# Side-chain swaps in a minibinder against a ferric uptake regulator family protein

The target was a ferric uptake regulator family protein from *Mucilaginibacter conchicola*.

Target sequence: MPFTRPGSDKKNDSMPNDINKLYKTPDNQAELQILAMLKKSEKGLDAEAIYFQLRETGLRISISSVYSKLKKLVGTNMVSKTSSEGRFVYVINS

Starting binder: DEVAILKAEIRYLIQLIQTNQGLDRLERKTIKRIIKRLIQELAARAGGAADEEEIEEFEAFLA

Predicted structure:
Amino acid sequence: MPFTRPGSDKKNDSMPNDINKLYKTPDNQAELQILAMLKKSEKGLDAEAIYFQLRETGLRISISSVYSKLKKLVGTNMVSKTSSEGRFVYVINS
Amino acid sequence: DEVAILKAEIRYLIQLIQTNQGLDRLERKTIKRIIKRLIQELAARAGGAADEEEIEEFEAFLA
């Protein structure tokens, strides 16, 4: 019995009404748009604002994807994460 | 099917905050605000009794 992870994606399968299909957007397109929004925002944006602004442009992605892209941008020092008024705010680095 | 998509989206987010041990308290609050706004969008589009019952269930998770 291959308990191995199915790294293969065609295995059952079955994720029919899966939210993942709902949120599918090309990774680089969403990341570039997030960066563009942060460049235009003088005081930064929190993840809620990013999530809904992406929806307004038709780039619907999951909040997990938003956080994953923000984590990457912070880890590469393109963006800083701060906390303000009970939320994390992301600000472009100069 | 916008209503079905919104319901699936809301259910996913509720499950995410209930099961994800790695979310910071502020991240959970942010996701709850997102859920609240999606419920408002769902309520604006929904027109059936079954939809209203599910909306009440979603709102109860936020309370």
């Amino acid at each position: 019995m291959p308990f191995t992870r199915p790294g293969s994606d065609k295995k059952n399968d079955s994720m029919p009404n899966d939210i993942n299909k709902l949120y599918k957007t090309p990774d680089n397109q969403a990341e570039l748009q997030i960066l563009a929004m942060l460049k235009k925002s003088e005081k930064g944006l929190d993840a809620e604002a990013i999530y809904f602004q992406l929806r307004e442009t038709g780039l619907r992605i999951s909040i997990s994807s938003v956080y994953s892209k923000l984590k990457k941008l912070v880890g590469t020092n393109m963006v800083s994460k701060t906390s303000s008024e009970g939320r994390f705010v992301y600000v472009i680095n100069s | 099917d916008e209503v079905a998509i919104l319901k699936a989206e809301i259910r996913y987010l509720i499950q995410l905050i209930q099961t994800n041990q790695g979310l910071d308290r502020l991240e959970r609050k942010t996701i709850k605000r997102i859920i609240k706004r999606l419920i408002q969008e769902l309520a604006a589009r929904a027109g059936g009794a079954a939809d209203e019952e599910e909306i009440e269930e979603f709102e109860a998770f936020l309370a």

Every structure and binding outcome here came from prediction, not measurement.

## Asparagine in place of Tyr12, aspartate in place of Leu13

On the binder's first helix, Tyr12 touched target Ile19 and Ser62 and hydrogen-bonded to Ser64, while Leu13 met target Ile63. In this candidate, the binder's predicted hold was stronger.

Asn12 made no lasting contact, and Asp13 still met target Ile63. Elsewhere, binder Glu27 gained a salt bridge to target Lys81, and binder Leu38 reached target Tyr51, so the second helix may have settled better. Both swaps entered the working design.

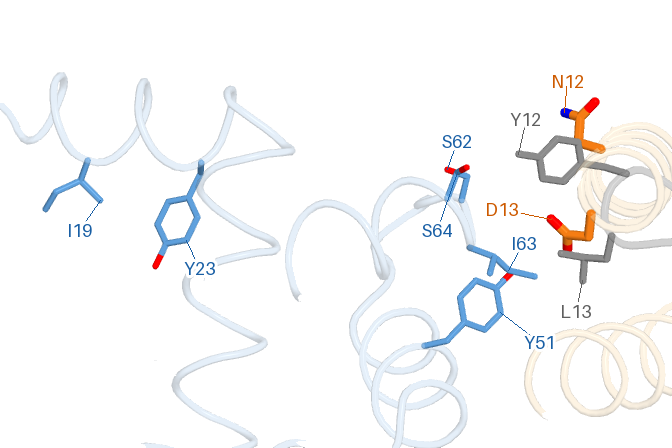
Asn12 and Asp13 (orange) replace tyrosine and leucine (gray) near target Ile19, Ser62, Ile63 and Ser64 (blue). Each close-up shows one of several predicted models, with close polar atoms joined by dashes; only those that persist from model to model count as bonds in the text.

## Asparagine in place of Leu38

Leu38, on the binder's second helix, lay against target Tyr51 and Phe52. Adding asparagine was expected to make binding far weaker.

Asn38 hydrogen-bonded to target Tyr51 but no longer nestled against either ring. One polar bond probably could not repay the lost hydrophobic contact.

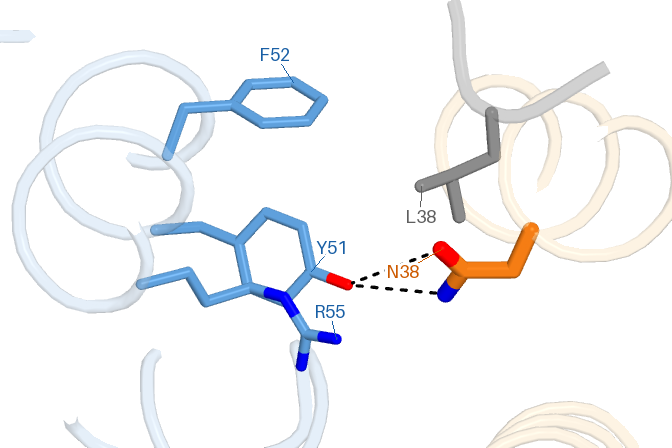
Asparagine replaces Leu38 near target Tyr51, Phe52 and Arg55.

## Aspartate in place of Glu9, methionine in place of Thr30

Binder Glu9 formed a salt bridge with target Arg55, and binder Thr30 touched target Ala47 and Glu48. With both swaps present, modelled binding appeared diminished.

Asp9 kept the bridge, while Met30 left target Ala47 and lay across Asp46, Glu48 and Arg87. Methionine may have been too long, though neither swap was tested alone.

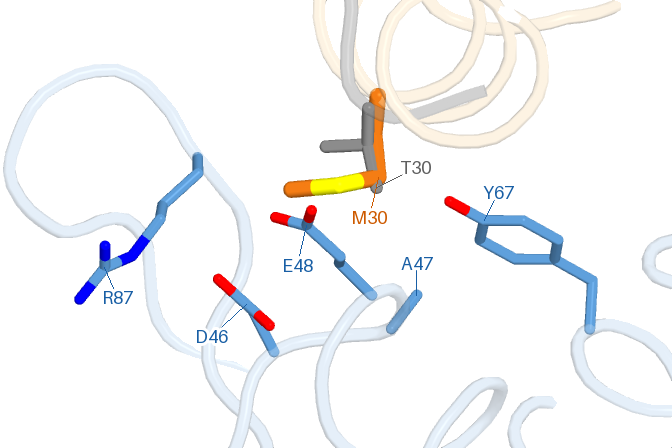
Methionine replaces Thr30 near target Asp46, Ala47, Glu48 and Arg87.

## Glycine in place of Ile34, lysine in place of Leu38

Binder Ile34 sat among target Glu48, Tyr51, Phe52 and Ile63, sharing both rings with binder Leu38. Bearing these swaps, the binder was predicted to bind far less strongly.

No reliable bound arrangement emerged. Glycine removes the side chain and loosens helices, and lysine brings charge to an oily patch, so the pair probably dismantled the interface's core.

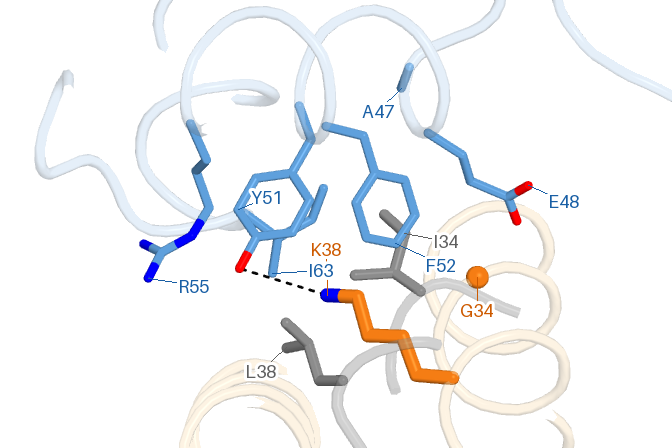
Glycine and lysine replace Ile34 and Leu38 near target Tyr51, Phe52 and Ile63.

## Aspartate in place of Glu27

Binder Glu27 rested on target Tyr67 and Phe88 and paired with Lys81. This swap lowered predicted affinity.

Asp27 kept both ring contacts but lost the salt bridge. Being one carbon shorter, it likely offered the same charge without the reach.

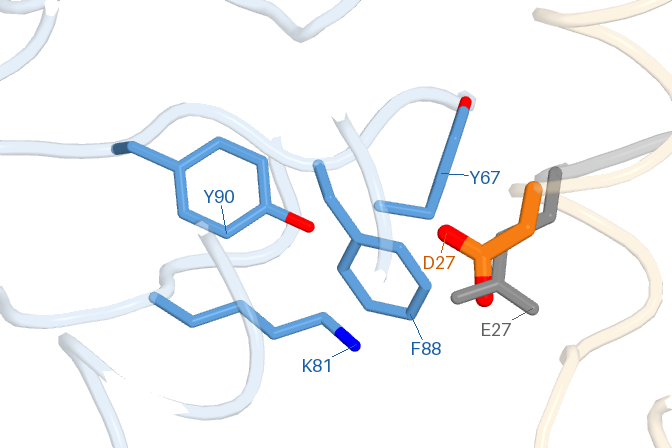
Aspartate replaces Glu27 near target Tyr67, Lys81 and Phe88.

## Glutamine in place of Arg33, tyrosine in place of Leu38

Binder Arg33 bridged target Asp46 and Glu48 beside the like-charged Arg87, while binder Leu38 covered target Tyr51 and Phe52. The prediction flagged a possible large loss of affinity.

Gln33 lost both bridges. Tyr38 met target Phe52 and hydrogen-bonded to Arg55, which lost its bridge to binder Glu41. The missing charge pairs plausibly outweighed the new bond.

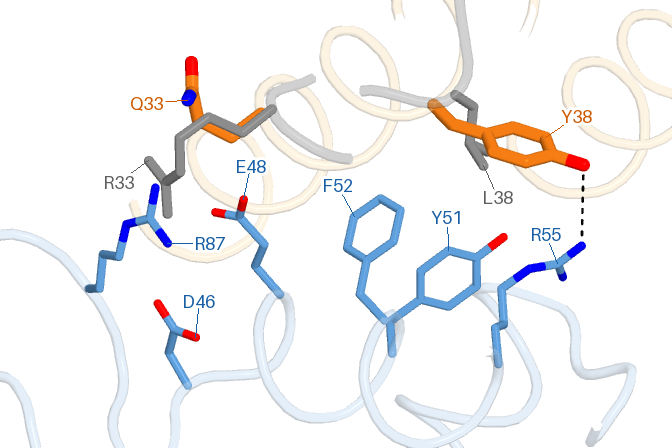
Glutamine and tyrosine replace Arg33 and Leu38 near target Asp46, Glu48, Phe52 and Arg55.

## Valine in place of Glu9, isoleucine in place of Asp24

Binder Glu9 paired with target Arg55, and Asp24, in the binder's loop, touched target Phe88. This candidate's computed hold on the target was weaker.

Val9 only grazed target Ile19, Tyr23 and Tyr51, and Ile24 found no stable partner. The hydrophobic replacements apparently gave up contacts while burying little in return.

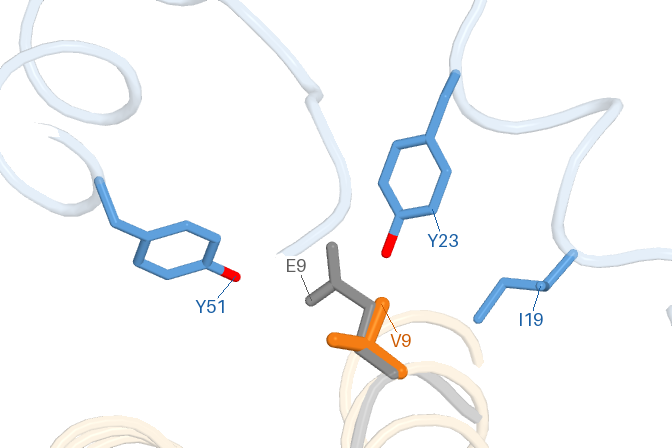
Valine replaces Glu9 near target Ile19, Tyr23 and Tyr51, with the old binder overlaid on the new pose.

## Glutamate in place of both Asp24 and Arg37

Binder Asp24 touched target Phe88, while binder Arg37 bridged target Glu48 and leaned on Phe52. Adding both glutamates was expected to make little difference, and neither was kept.

Glu24 gained a salt bridge to target Lys81, whereas Glu37 faced the like charge of target Glu48. Gain and loss may have cancelled.

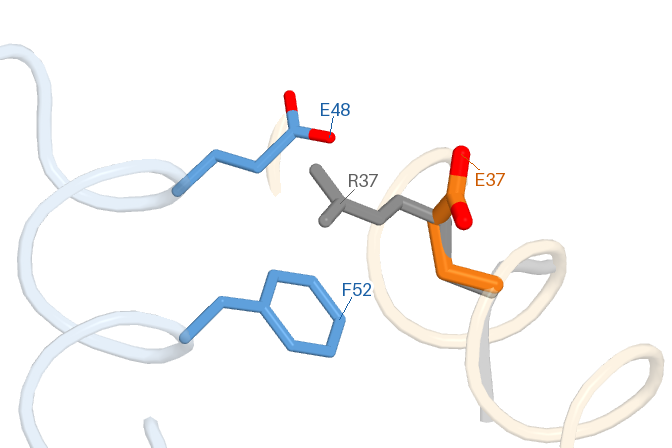
Glutamate replaces Arg37 near target Glu48 and Phe52.

## Phenylalanine in place of Leu16

Binder Leu16 brushed target Ile63 and Ser64. With phenylalanine present, predicted binding appeared unaffected, so leucine stayed.

The ring lay more fully against both residues, a reminder that added contact need not improve a design.

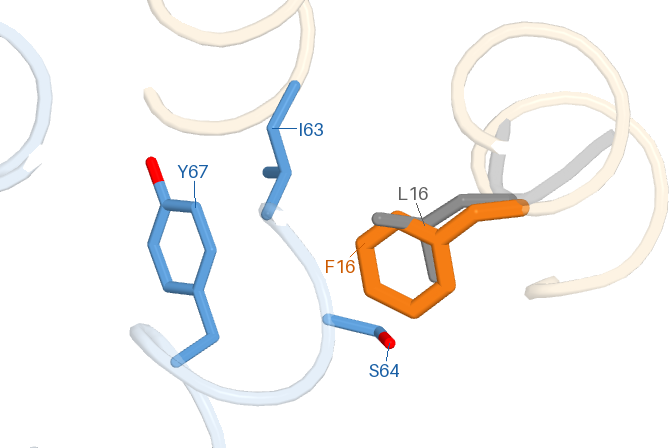
Phenylalanine replaces Leu16 near target Ile63 and Ser64, with the old binder overlaid.

## Isoleucine in place of Leu6

Leu6, early in the binder's first helix, scarcely reached target Arg55. Bearing isoleucine, the binder was predicted to bind more strongly, and this became the working design.

Ile6 made the same glancing contact, while binder Asp13 and Leu38 eased off target Ile63 and Tyr51, respectively. The contacts did not explain the gain.

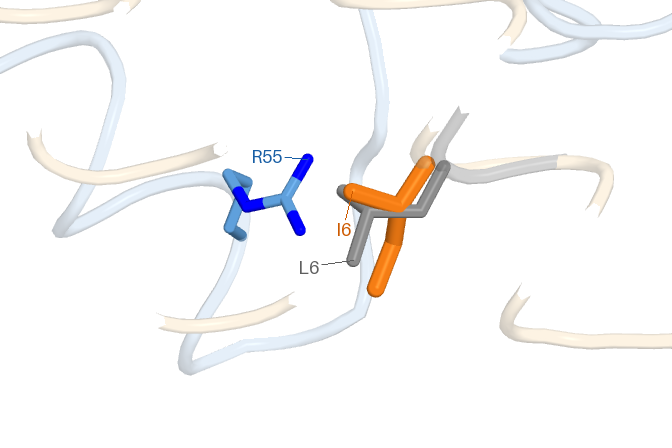
Isoleucine replaces Leu6 near target Arg55, with the old binder overlaid.

## Valine in place of Thr30, lysine in place of Arg33

Binder Thr30 touched target Ala47 and Glu48, and binder Arg33 bridged target Asp46 and Glu48. Together, these swaps sharply lowered computed affinity.

Val30 kept threonine's contacts, but Lys33 held only target Glu48. Arginine's broad, forked tip probably spanned the two acids better, although valine may have shared the blame.

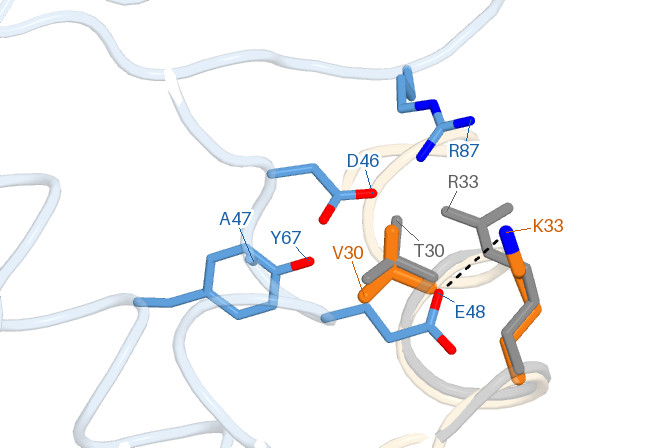
Valine and lysine replace Thr30 and Arg33 near target Asp46, Ala47 and Glu48.

## Isoleucine in place of Glu2

Binder Glu2 formed a salt bridge with target Arg60. The prediction suggested little change in affinity, and the swap was set aside.

Ile2 merely skimmed that arginine. The bridge may have been dispensable because binder Glu9 also paired with target Arg60 in the working design.

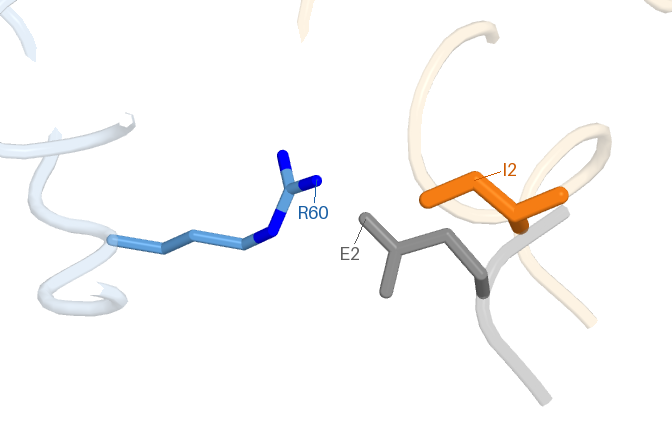
Isoleucine replaces Glu2 near target Arg60.

## Methionine in place of Glu9, phenylalanine in place of Arg11

Binder Glu9 bridged target Arg55 and Arg60, while binder Arg11 had no regular partner. In this candidate, the modelled hold was weaker.

Met9 lay against target Tyr23 and Arg55, and Phe11 stayed unengaged. Losing the salt bridges seemed the likelier cause, but was not isolated.

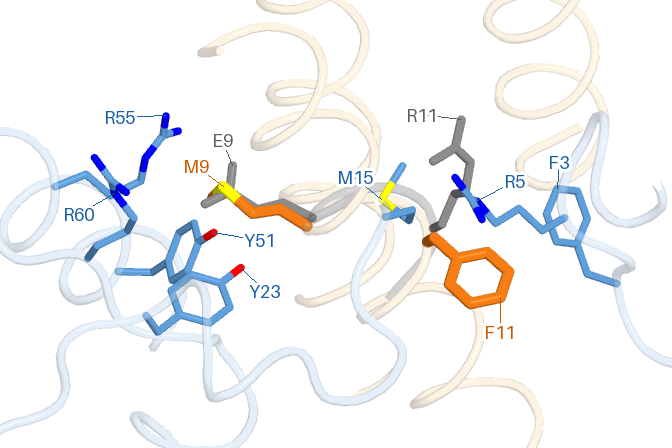
Methionine and phenylalanine replace Glu9 and Arg11 near target Tyr23, Arg55 and Arg60.

## Asparagine in place of Asp13

Binder Asp13 lightly touched target Tyr51 and Ile63. Adding asparagine was expected to leave binding much the same, so aspartate remained.

Asn13 made the same faint contacts, suggesting that charge mattered little here. Binder Glu27 lost its bridge to target Lys81, so that bridge alone may not explain the earlier Asp27 result.

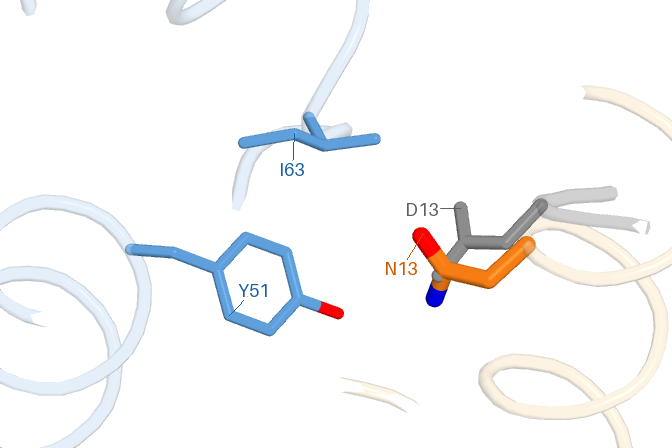
Asparagine replaces Asp13 near target Tyr51 and Ile63.

## Lysine in place of Arg11

Binder Arg11 made no persistent contact with the target. With lysine present, computed binding appeared unaffected, and arginine stayed.

Lys11 was equally detached, so the exchange of positive side chains probably left the interface undisturbed.

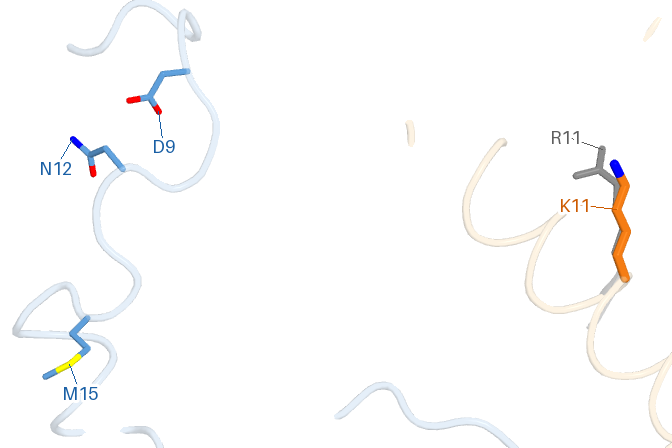
Lysine replaces Arg11, shown with target Asp9, Asn12 and Met15.

## Glutamine in place of Ile6

Binder Ile6 only grazed target Arg55. Bearing glutamine, the binder was predicted to bind far less strongly.

Gln6 brushed target Arg60. Binder Asp13 gained contacts with target Ser62 and Ile63, but binder Glu2 and Glu9 lost their respective bridges to target Arg60 and Arg55. A hydrophobic residue here, isoleucine more than leucine, may help position the first helix.

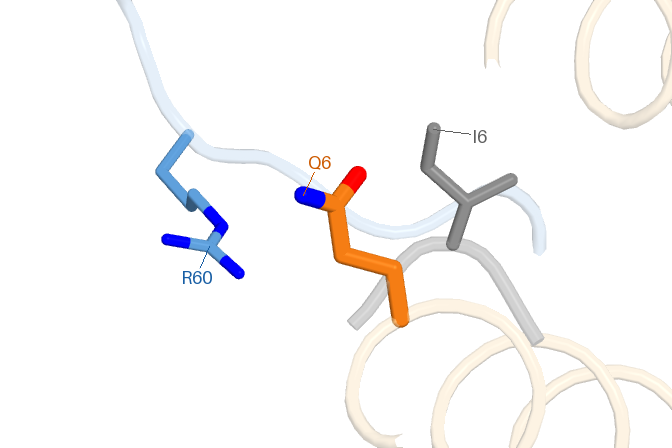
Glutamine replaces Ile6 near target Arg60, with the old binder overlaid.

## Methionine in place of Glu9, tyrosine in place of Leu26

Binder Glu9 paired with target Arg55 and Arg60, and binder Leu26 fitted against target Gly86, Arg87 and Phe88. The two swaps lowered predicted affinity.

Met9 touched target Tyr51 and Arg55 without salt bridges. Tyr26 missed target Arg87, and binder Asp24 and Glu27 left target Phe88. Lost charge and added bulk could both have contributed.

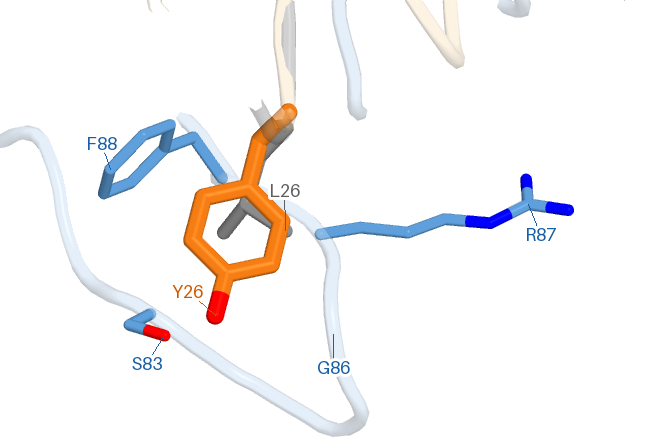
Tyrosine replaces Leu26 near target Gly86, Arg87 and Phe88.

## Leucine in place of Ile5

Binder Ile5 hardly reached target Arg60. The prediction flagged this swap as probably neutral for affinity, and it was not adopted.

Leu5 settled against target Leu22, a contact perhaps too peripheral to matter.

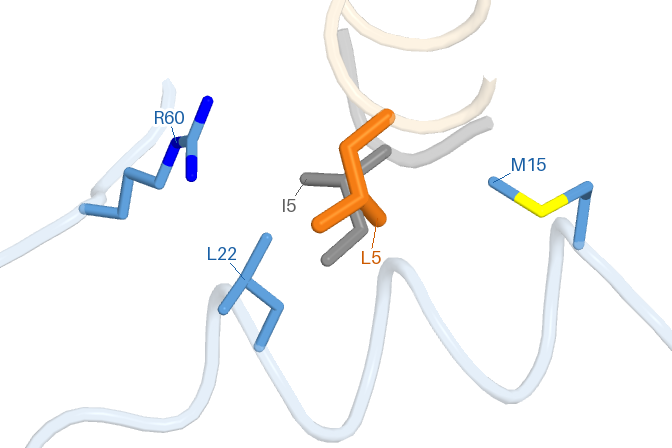
Leucine replaces Ile5 near target Leu22 and Arg60.

## What this target wants from a binder

The best design overall carried isoleucine in place of Leu6, asparagine in place of Tyr12 and aspartate in place of Leu13. It was predicted to bind better than the start, with a confidently modelled interface.

Final binder: DEVAIIKAEIRNDIQLIQTNQGLDRLERKTIKRIIKRLIQELAARAGGAADEEEIEEFEAFLA

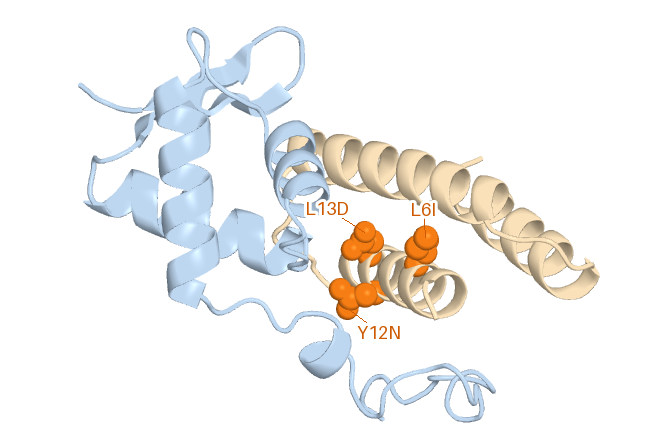
The final complex shows the target in pale blue, the binder in pale orange and the changed side chains as orange spheres.

The predictions favored a hydrophobic core on the binder's second helix: Ile34 and Leu38 around target Phe52, flanked by binder Ile31 on target Ile63 and Tyr67 and binder Leu26 on target Phe88. Around it, they favored long, complementary charges: binder Arg33 for target Asp46 and Glu48, binder Glu27 for target Lys81, and binder Glu9 for target Arg55 and Arg60. Isoleucine did best at binder position 6 despite minimal contact, while positions 2, 5, 11, 13 and 16 each tolerated a single swap.

The predictions argued against a polar side chain at binder position 6 or 38, and against shortening Glu27. Removing Ile34, replacing Arg33 or Glu9, and enlarging Leu26 or Thr30 also looked unfavorable, though that evidence came only from paired swaps.